# Reshaping an antibody interface on a staphylococcal bacteriocin

A histidine on one of the target's strands sat in the middle of this site, with aromatic side chains against it and an antibody loop running along its backbone. The target was a lactococcin 972 family bacteriocin from Staphylococcus, or possibly one domain of it, and the binder was an antibody Fv. All structures and binding changes here came from prediction, with each variant judged on its modelled interface and nothing measured.

Target sequence: MQKGRKSGGYWIRGTTNKSVISKYKHYTHQGHASVINGNGTHKSGGWKAKGHWSDAVLKRTKHGNEAFYDHT

Starting Fv: VH: EVQLVESGGGLVKPGGSLRLSCAASGFTFSRSYMSWVRQTPEKRLEWVATIFPGRGGTYFPDSVQGRFTISRDNAKNSLYLQMNSLRAEDTAVYYCARIMEGSSGLTFDSWGQGTTVTVSS VL: DIVMTQTPLSLSVTPGQPASISCKSSQSSLYEDIDDYYNWYLQKPGQSPQLLIYLASNRFSGVPDRFSGSGSGTDFTLKISRVEAEDVGVYYCLQTTQLPTTFGGGTKVEIK

This is the structural model for those sequences.
């Protein structure tokens, strides 16, 4: 799991034993987090207002897990 | 009102190339996941490509992987499909589609009118 | 790839009568929390497909409440409680549980 400031927000991302995770909030704009796993299953946390977390959590695969963030 | 308008279809010989465009309006294009979906002459619908916004990935089925490239120009609100090494089985109507914001999976909530690609000798 | 099988292939319905379309996935969903990752689309004559139902049972904005979706796992059903003339066209199911996302072969609905 990695975390820190990214592009005017805070991004938490990576894998656990069971999950691929992306959590993002932007301090002044809307933020969005999403994940995809190695089966190509996609999950979105939805666009959230400034200061609110967009959370995407999905069951991981052995390979091909990816996390994403975006903001306005 | 969401609008998606495809262009660039035409007749091309096997092995040829063609570039499709999709002009988008009525929504924030730069934040949207976008896809191409095609409809064969037999009326089967087939997913062709998806591009995520920002630095997100591009995704393709095996049938077009390595031959097709999806790209976007957020300043022009435009989506593109570059099709190389075209085959007869690529003959279809190609639709530009938007993926529903905030929904999981690939839910195509808006579709353009389509542009026709015919690959024949 | 997941194959989506629709039945029937075509359906001729008296106006005002119900219609039911079945869609069956060739594989179980991999996880319980994605077993409803299925959509229904309608393509009216001469038009592009339009979304009706997403996540197995949610009606998309503007879709009349005579359309309902149900099912999970491998078996999915679209029901139209009272078919109207504007409901004619080809109905497609879609699985989006994994890539490649795949459509069913379509069910043509006509008024008799």
């Amino acid at each position: 799991m990695q975390k820190g400031r990214k592009s005017g927000g805070y991004w938490i991302r990576g894998t656990t034993n069971k999950s691929v995770i992306s959590k993002y909030k932007h301090y002044t704009h809307q933020g969005h987090a999403s994940v995809i796993n190695g089966n190509g299953t996609h999950k979105s946390g939805g666009w959230k207002a400034k200061g609110h977390w967009s959370d995407a959590v999905l069951k991981r695969t052995k390979h091909g897990n990816e996390a994403f963030y975006d903001h306005t | 009102e969401v609008q998606l308008v495809e262009s660039g279809g035409g007749l091309v010989k096997p092995g040829g190339s063609l570039r499709l465009s999709c002009a988008a309006s009525g929504f924030t294009f730069s934040r949207s996941y976008m896809s191409w979906v095609r409809q064969t002459p037999e009326k089967r619908l087939e997913w062709v490509a998806t591009i995520f916004p920002g630095r997100g990935g591009t995704y393709f089925p095996d049938s077009v992987q390595g031959r097709f490239t999806i790209s976007r120009d957020n300043a022009k609100n435009s989506l593109y499909l570059q099709m190389n090494s075209l085959r007869a089985e690529d003959t279809a109507v190609y639709y530009c589609a938007r993926i529903m914001e905030g929904s999981s999976g690939l839910t195509f909530d808006s579709w353009g009118q389509g542009t026709t690609v015919t690959v024949s000798s | 790839d997941i194959v989506m099988t629709q039945t029937p292939l075509s359906l001729s319905v008296t106006p005002g009568q119900p219609a039911s379309i079945s869609c069956k996935s060739s594989q179980s969903s991999l996880y319980e929390d994605i077993d409803d990752y299925y959509n229904w689309y309608l393509q009216k004559p001469g038009q592009s497909p339009q979304l009706l139902i997403y996540l197995a049972s949610n009606r998309f904005s503007g879709v009349p409440d005579r359309f309902s979706g149900s099912g999970s796992g491998t078996d999915f059903t679209l029901k139209i409680s009272r078919v109207e003339a504007e409901d004619v066209g080809v109905y497609y199911c879609l699985q989006t549980t994994q890539l490649p996302t795949t459509f069913g072969g379509g069910t043509k609905v006509e008024i008799k």

Numbering runs sequentially along each chain. Antibody residues are marked heavy or light, and all others belong to the target. Each trial added mutations to the parent, the best design up to that point.

In the starting model, that histidine, H42, met heavy Y33, F52 and G105. Heavy Y59 reached I36 and E66, heavy R31 lay against the loop residues W47 and T72, and the light chain covered N39 through T41.

## Trial 1: heavy S to G at position 104

Changing heavy S to G at position 104 underperformed the parent in silico. This CDR-H3 serine had rested against K43 and hydrogen-bonded to the S44 backbone. Glycine lacks the hydroxyl and loosens a loop, either of which might have mattered, but the variant had no reliable pose to inspect.

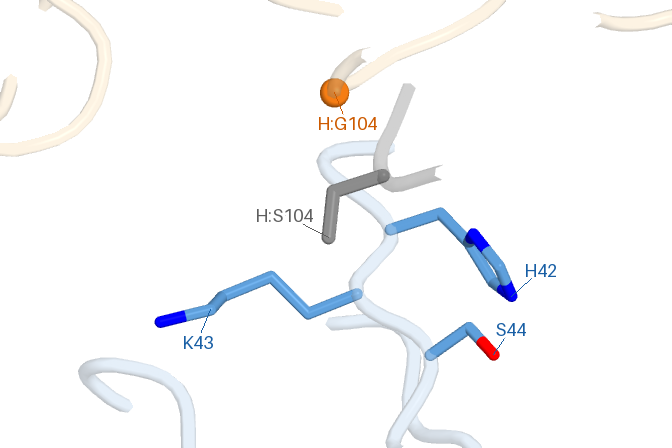
Heavy S to G at position 104 near H42, K43 and S44, with the old side chain gray, the new one orange and target residues blue. Here and below, any dashes link polar atoms that lie close in one sampled model; the discussion ignores those that don't recur across predictions.

## Trial 2: heavy Y to L at position 33 and Y to H at 59

Heavy Y to L at position 33, with Y to H at 59, was expected to hurt binding. In CDR-H1, heavy Y33 had packed against H32 and H42 and hydrogen-bonded to S34 and H42. In CDR-H2, heavy Y59 had covered I36 and bonded to E66. Leucine has no polar tip and histidine has less reach, though the uncertain pose could not show which loss counted.

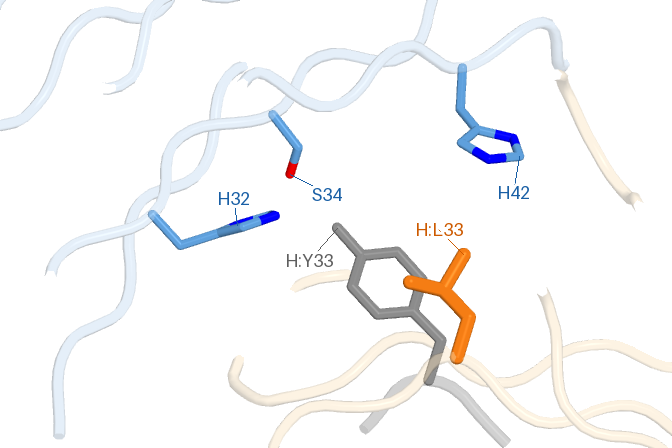
Heavy Y to L at position 33, with target H32, S34 and H42.

## Trial 3: heavy Y to D at position 59

Heavy Y to D at position 59 underperformed badly in silico, and the model could not place the antibody with confidence. Aspartate offers little surface to I36 and would bring negative charge toward E66, where tyrosine had supplied a hydrogen bond. Both seemed likely costs.

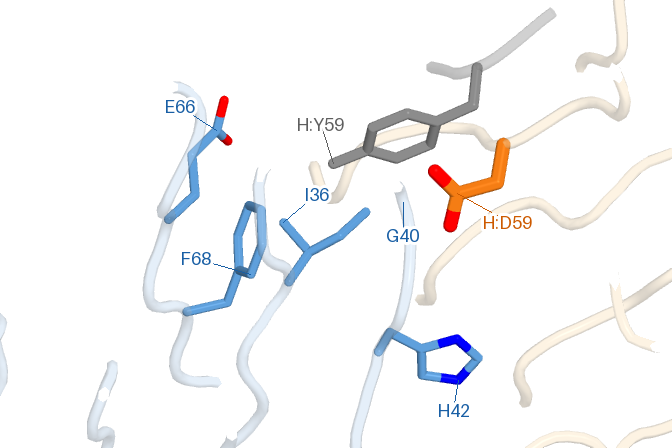
Heavy Y to D at position 59, with target I36, E66 and F68.

## Trial 4: light Y to T at position 37

Light Y to T at position 37 was expected to hurt considerably. This CDR-L1 tyrosine had only grazed T41, H42 and K43, yet the variant had no dependable pose. Such faint contacts did not explain the loss, although a short side chain may have left a gap.

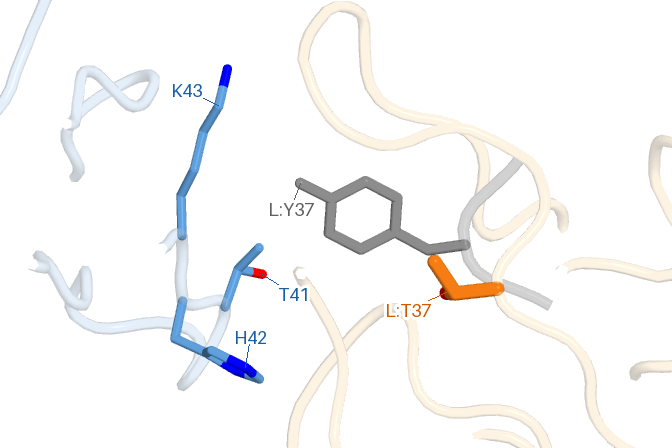
Light Y to T at position 37, with target T41, H42 and K43.

## Trial 5: heavy Y to E at position 33 and F to W at 52

With heavy Y to E at position 33 and F to W at 52, the design greatly underperformed in silico. Both original rings had pressed on H42, with heavy F52 of CDR-H2 also meeting F68. Glutamate removed one ring and tryptophan enlarged the other, plausibly spoiling the fit, but no trustworthy pose emerged to confirm it.

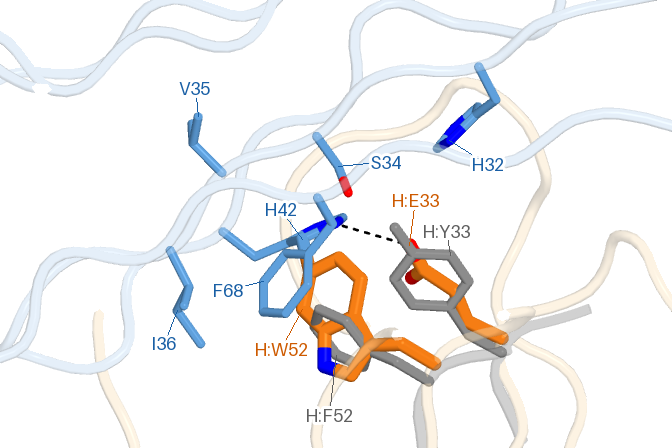
Heavy Y to E at position 33 and F to W at 52, with target H32, S34, H42 and F68.

## Trial 6: heavy R to K at position 31, light Q to R at 98 and L to F at 99

Heavy R to K at position 31, together with light Q to R at 98 and L to F at 99, outperformed the parent in silico. The CDR-H1 lysine kept arginine's packing on W47 and T72, adding a hydrogen bond to Q30 and another from its backbone to W47. In CDR-L3, light R98 lay against N39 as glutamine had. Light F99 retained G40 and extended to I36, a suitable hydrophobic partner for its ring, while its backbone pairing shifted from N39 to G40.

Meanwhile, heavy Y33 lost its bond to S34, heavy G105 its backbone pairing with H42, and light Y31 its contact with K59. No single mutation could be credited, and all three were carried forward.

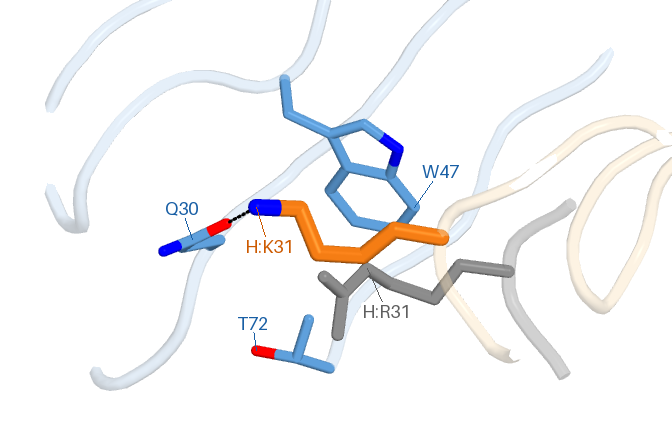
Heavy R to K at position 31, with target Q30, W47 and T72.

## Trial 7: heavy R to K at position 55, light R to N at 98 and F to L at 99

Heavy R to K at position 55, light R to N at 98 and light F to L at 99 were together expected to hurt. In CDR-H2, lysine lost arginine's packing on Y69. Light N98 only brushed N39, and light L99 gave up I36 and paired with the N39 backbone again. Some starting contacts returned, including heavy Y33 with S34 and heavy G105 with H42, but apparently did not compensate.

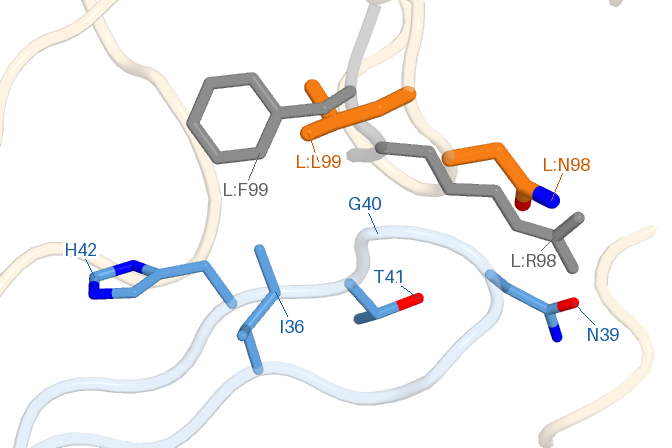
Light R to N at position 98 and F to L at 99, with target I36, N39 and G40.

## Trial 8: heavy R to A at position 55, light T to N at 97 and R to Q at 98

The combination of heavy R to A at position 55, light T to N at 97 and light R to Q at 98 underperformed severely in silico. The arginines had rested on Y69 and N39 respectively, while light T97 had merely skimmed G40 through H42. Without a credible pose, the cause remained unresolved.

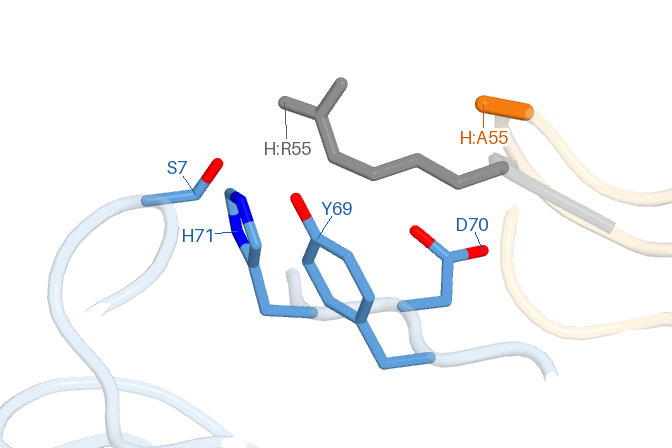
Heavy R to A at position 55, with target S7, Y69, D70 and H71.

## Trial 9: light Y to R at position 37

Light Y to R at position 37 was expected to help greatly, and it entered the parent. The tyrosine had by now no stable target contact, whereas arginine hydrogen-bonded to the H42 backbone. The light T97 backbone also regained a bond to T41. A long, flexible donor probably suited this exposed strand edge, which threonine would have been too short to reach.

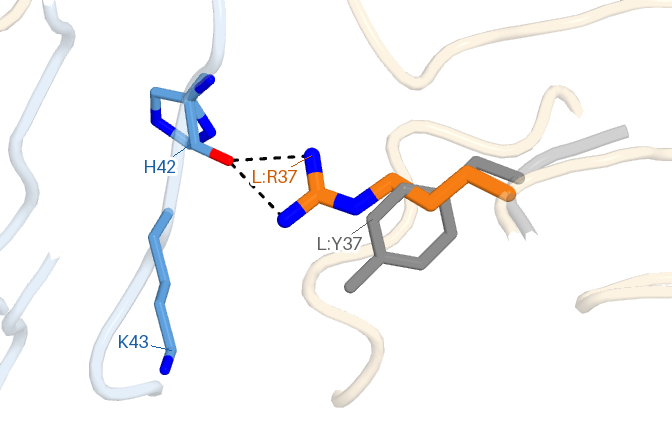
Light Y to R at position 37, with target H42 and K43.

## Trial 10: heavy S to G at position 104

On the new parent, heavy S to G at position 104 underperformed in silico. Here the serine made no lasting contact and glycine just grazed H42, so a lost bond to the target could not account for it. Extra loop flexibility was one possibility.

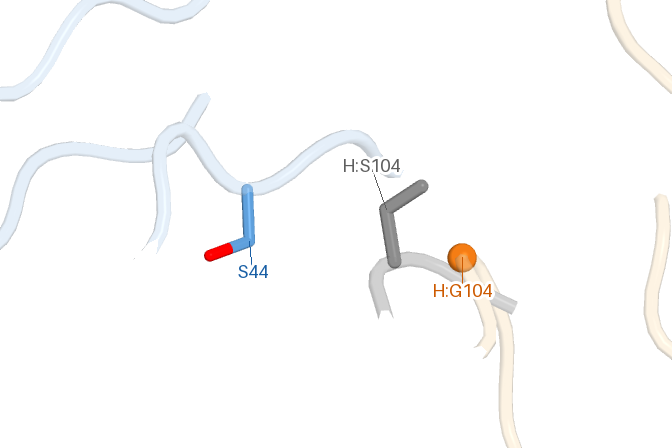
Heavy S to G at position 104, with target S44.

## Trial 11: heavy G to S at position 54 and L to Y at 106, light I to E at 34

Heavy G to S at position 54, heavy L to Y at 106 and light I to E at 34 were jointly expected to hurt a great deal. Heavy S54 kept glycine's backbone bond to D70, and heavy Y106 still lay on H42. Light E34, however, lost isoleucine's packing on T41, and light E32 lost its bond to that threonine. Heavy R55 moved its hydrogen bond from Y69 to H71. Uncovering T41 may have contributed, though the mutations were not separable here.

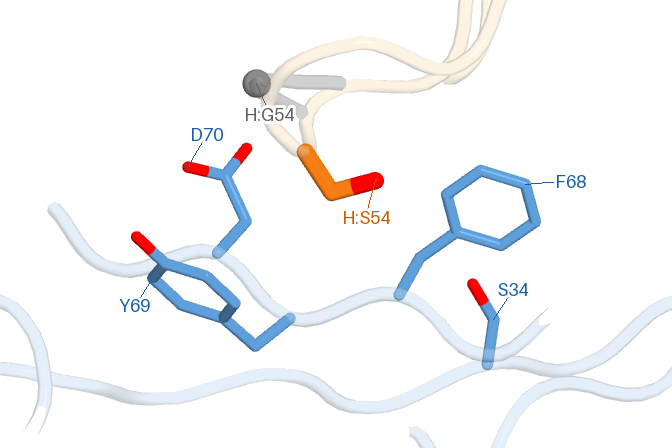
Heavy G to S at position 54, with target F68, Y69 and D70.

## Trial 12: light I to G at position 34

Alone, light I to G at position 34 underperformed the parent in silico. The CDR-L1 packing on T41 vanished, as did the bond from the light T97 backbone to T41. Glycine and glutamate had now both lost this contact, suggesting that the threonine favored a nonpolar neighbor.

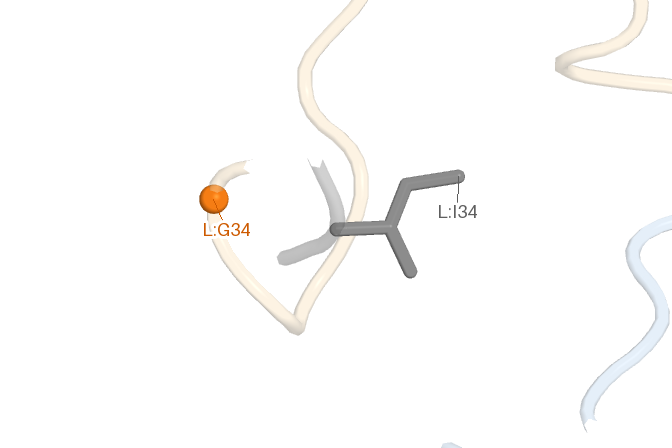
Light I to G at position 34, with the old binder laid onto the new pose and no target residue near enough to draw.

## Trial 13: heavy S to D at position 30, Y to H at 33 and F to P at 52

Three heavy mutations, S to D at position 30, Y to H at 33 and F to P at 52, were expected to hurt sharply and left the pose undetermined. Heavy S30 had been just within reach of D70, so aspartate risked repulsion. Histidine shortened one ring against H42, and proline removed the other's aromatic surface. Any of these could have been responsible.

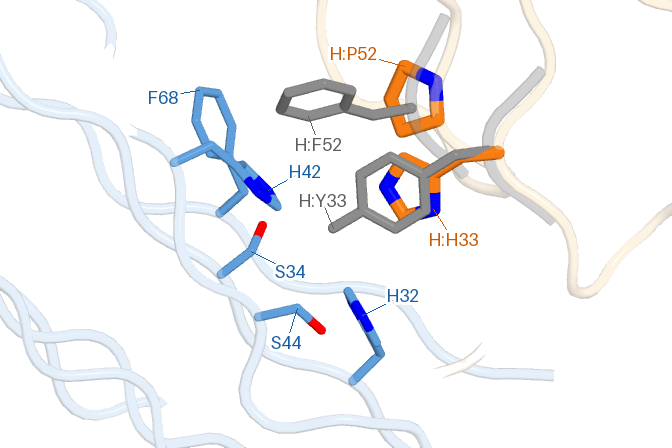
Heavy Y to H at position 33 and F to P at 52, laid onto the earlier design's pose, with target H32, H42 and F68.

## Trial 14: heavy F to Y at position 52

Heavy F to Y at position 52 underperformed by a wide margin in silico, with no convincing pose. The only addition was a hydroxyl on the ring that had packed against H42 and F68. I inferred a snug pocket with little room for extra bulk or polarity, consistent with the earlier tryptophan variant.

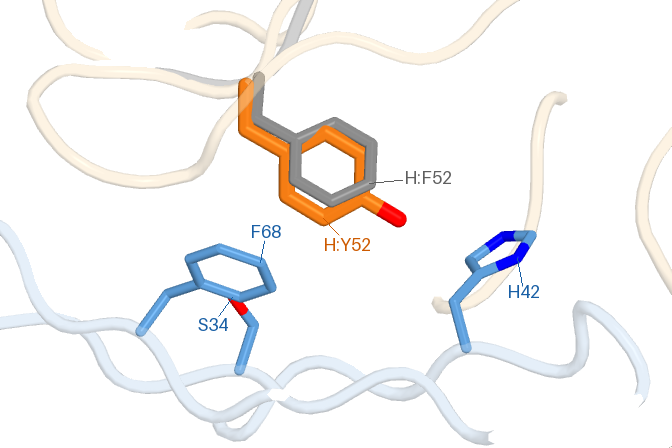
Heavy F to Y at position 52, with target S34, H42 and F68.

## Trial 15: heavy L to Y at position 106

By itself, heavy L to Y at position 106 was expected to hurt. Where this CDR-H3 leucine had packed on H42, tyrosine also reached K43 and S44 and bonded to the S44 backbone, and light F99 gained contact with H42. But heavy Y33 lost both its packing and its hydrogen bond to H42. The larger ring seemed to gain peripheral contacts at the expense of a central one.

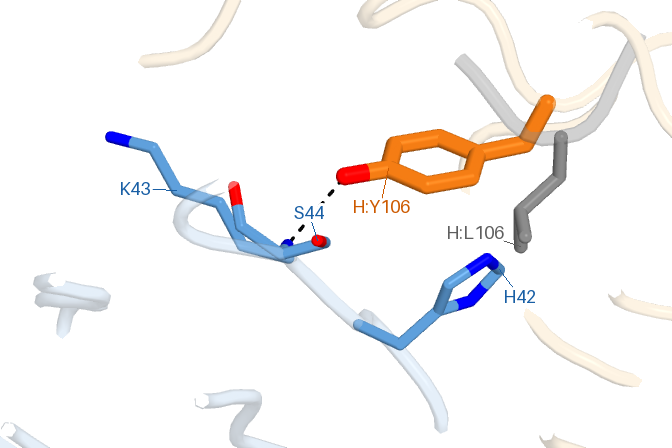
Heavy L to Y at position 106, with target H42, K43 and S44.

## Trial 16: heavy R to G at position 55 and light D to N at 36

Heavy R to G at position 55, paired with light D to N at 36, strongly outperformed the parent in silico, and both were kept. Glycine surrendered arginine's bonds to S7 and Y69 and its packing on Y69, and only brushed D70. Light position 36, in CDR-L1, had no steady contact before or after.

The gains lay elsewhere: heavy P53 settled against D70, heavy Y59 against F68, and light D33 formed a salt bridge with K43. Light T97 lost its bond to T41, and light R98 left N39. Glycine may have allowed a turn that lysine and alanine would not, or removing a charge may have rearranged CDR-L1. Neither mutation was tested alone.

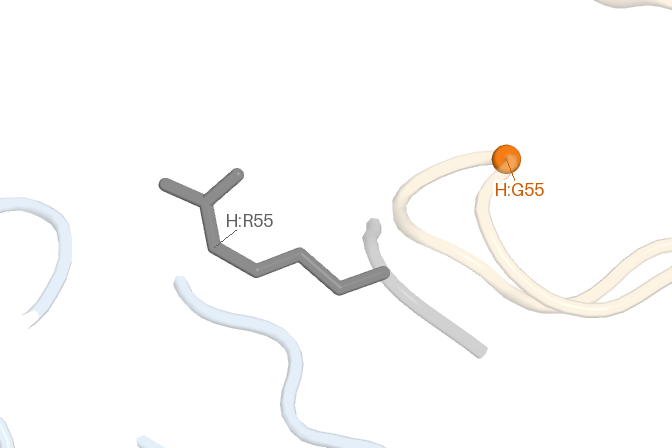
Heavy R to G at position 55, with the old binder laid onto the new pose and no target residue within drawing range.

## Trial 17: heavy S to G at position 103

Heavy S to G at position 103 performed about level with the parent in silico and was not adopted. The serine had no stable contact, and glycine only skimmed H42. A new bond from the heavy G102 backbone to S44 brought no evident benefit.

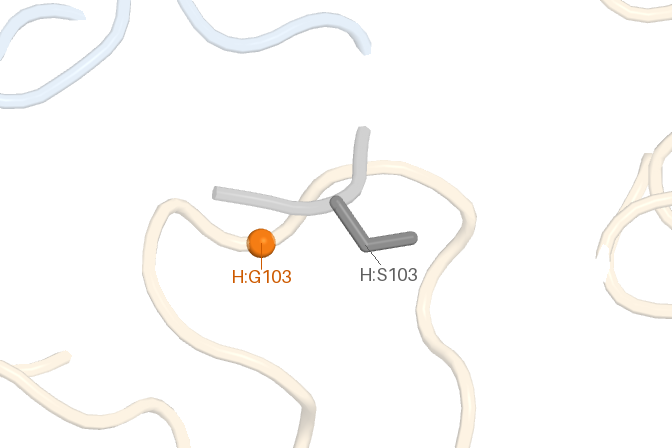
Heavy S to G at position 103, with the old binder laid onto the new pose and no target residue close enough to show.

## Trial 18: heavy S to G at position 104, light D to N at 35 and T to L at 97

Heavy S to G at position 104, light D to N at 35 and light T to L at 97 were expected to make little difference, and the parent stood. Before and after, heavy position 104 grazed H42, light 97 grazed T41, and light 35 had no steady contact. Heavy L106 lost its packing on H42. The earlier cost of glycine at heavy 104 was either absent in this parent or offset by the other mutations.

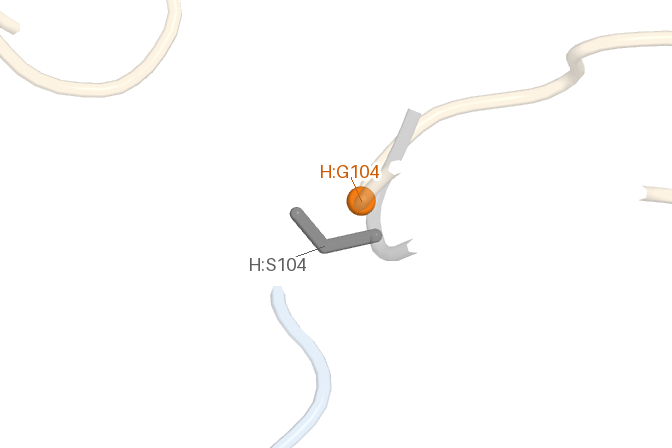
Heavy S to G at position 104, with no target residue near enough to draw.

## The resulting design

The best design came from trial 16. It had a confidently predicted interface and far outperformed the start in silico, carrying heavy K31 and G55 and light N36, R37, R98 and F99.

Final Fv: VH: EVQLVESGGGLVKPGGSLRLSCAASGFTFSKSYMSWVRQTPEKRLEWVATIFPGGGGTYFPDSVQGRFTISRDNAKNSLYLQMNSLRAEDTAVYYCARIMEGSSGLTFDSWGQGTTVTVSS VL: DIVMTQTPLSLSVTPGQPASISCKSSQSSLYEDIDNRYNWYLQKPGQSPQLLIYLASNRFSGVPDRFSGSGSGTDFTLKISRVEAEDVGVYYCLQTTRFPTTFGGGTKVEIK

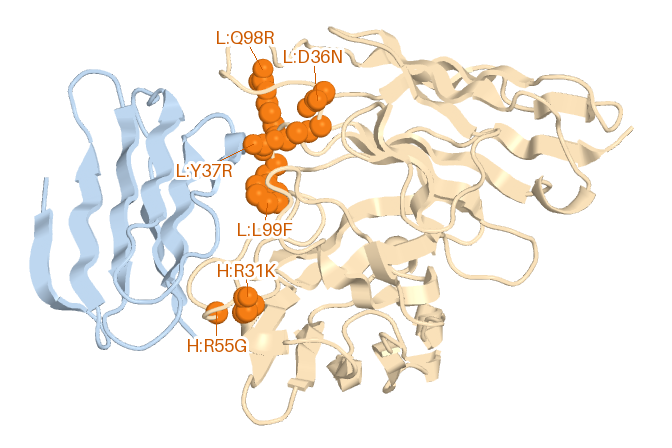
The whole final complex, with the target pale blue, the binder pale orange and side chains that differ from the start as orange spheres.

## What the predictions favored

The predictions favored enclosing H42 with tyrosine at heavy 33, phenylalanine at heavy 52 and leucine at heavy 106, while arginine at light 37 bonded to its backbone. That arginine was the only gain traced to a single mutation. Beside this core, tyrosine at heavy 59 covered I36 and F68 and bonded to E66, and isoleucine at light 34 covered T41.

At the edges, the best model had lysine at heavy 31 against Q30 and W47, light R98 and F99 over G40, and an acid at light 33 opposite K43. Heavy P53 and G54 met D70, followed by glycine at heavy 55. The mutations among these arrived in groups, so their individual value remained uncertain.

The predictions disfavored tyrosine at heavy 52 or 106, aspartate at heavy 59, threonine at light 37 and glycine at light 34, as well as every combination that replaced heavy Y33. Glycine at heavy 103 or 104 offered no advantage. Added contacts were not enough in themselves, and the models suggested making them without disturbing the packing around H42.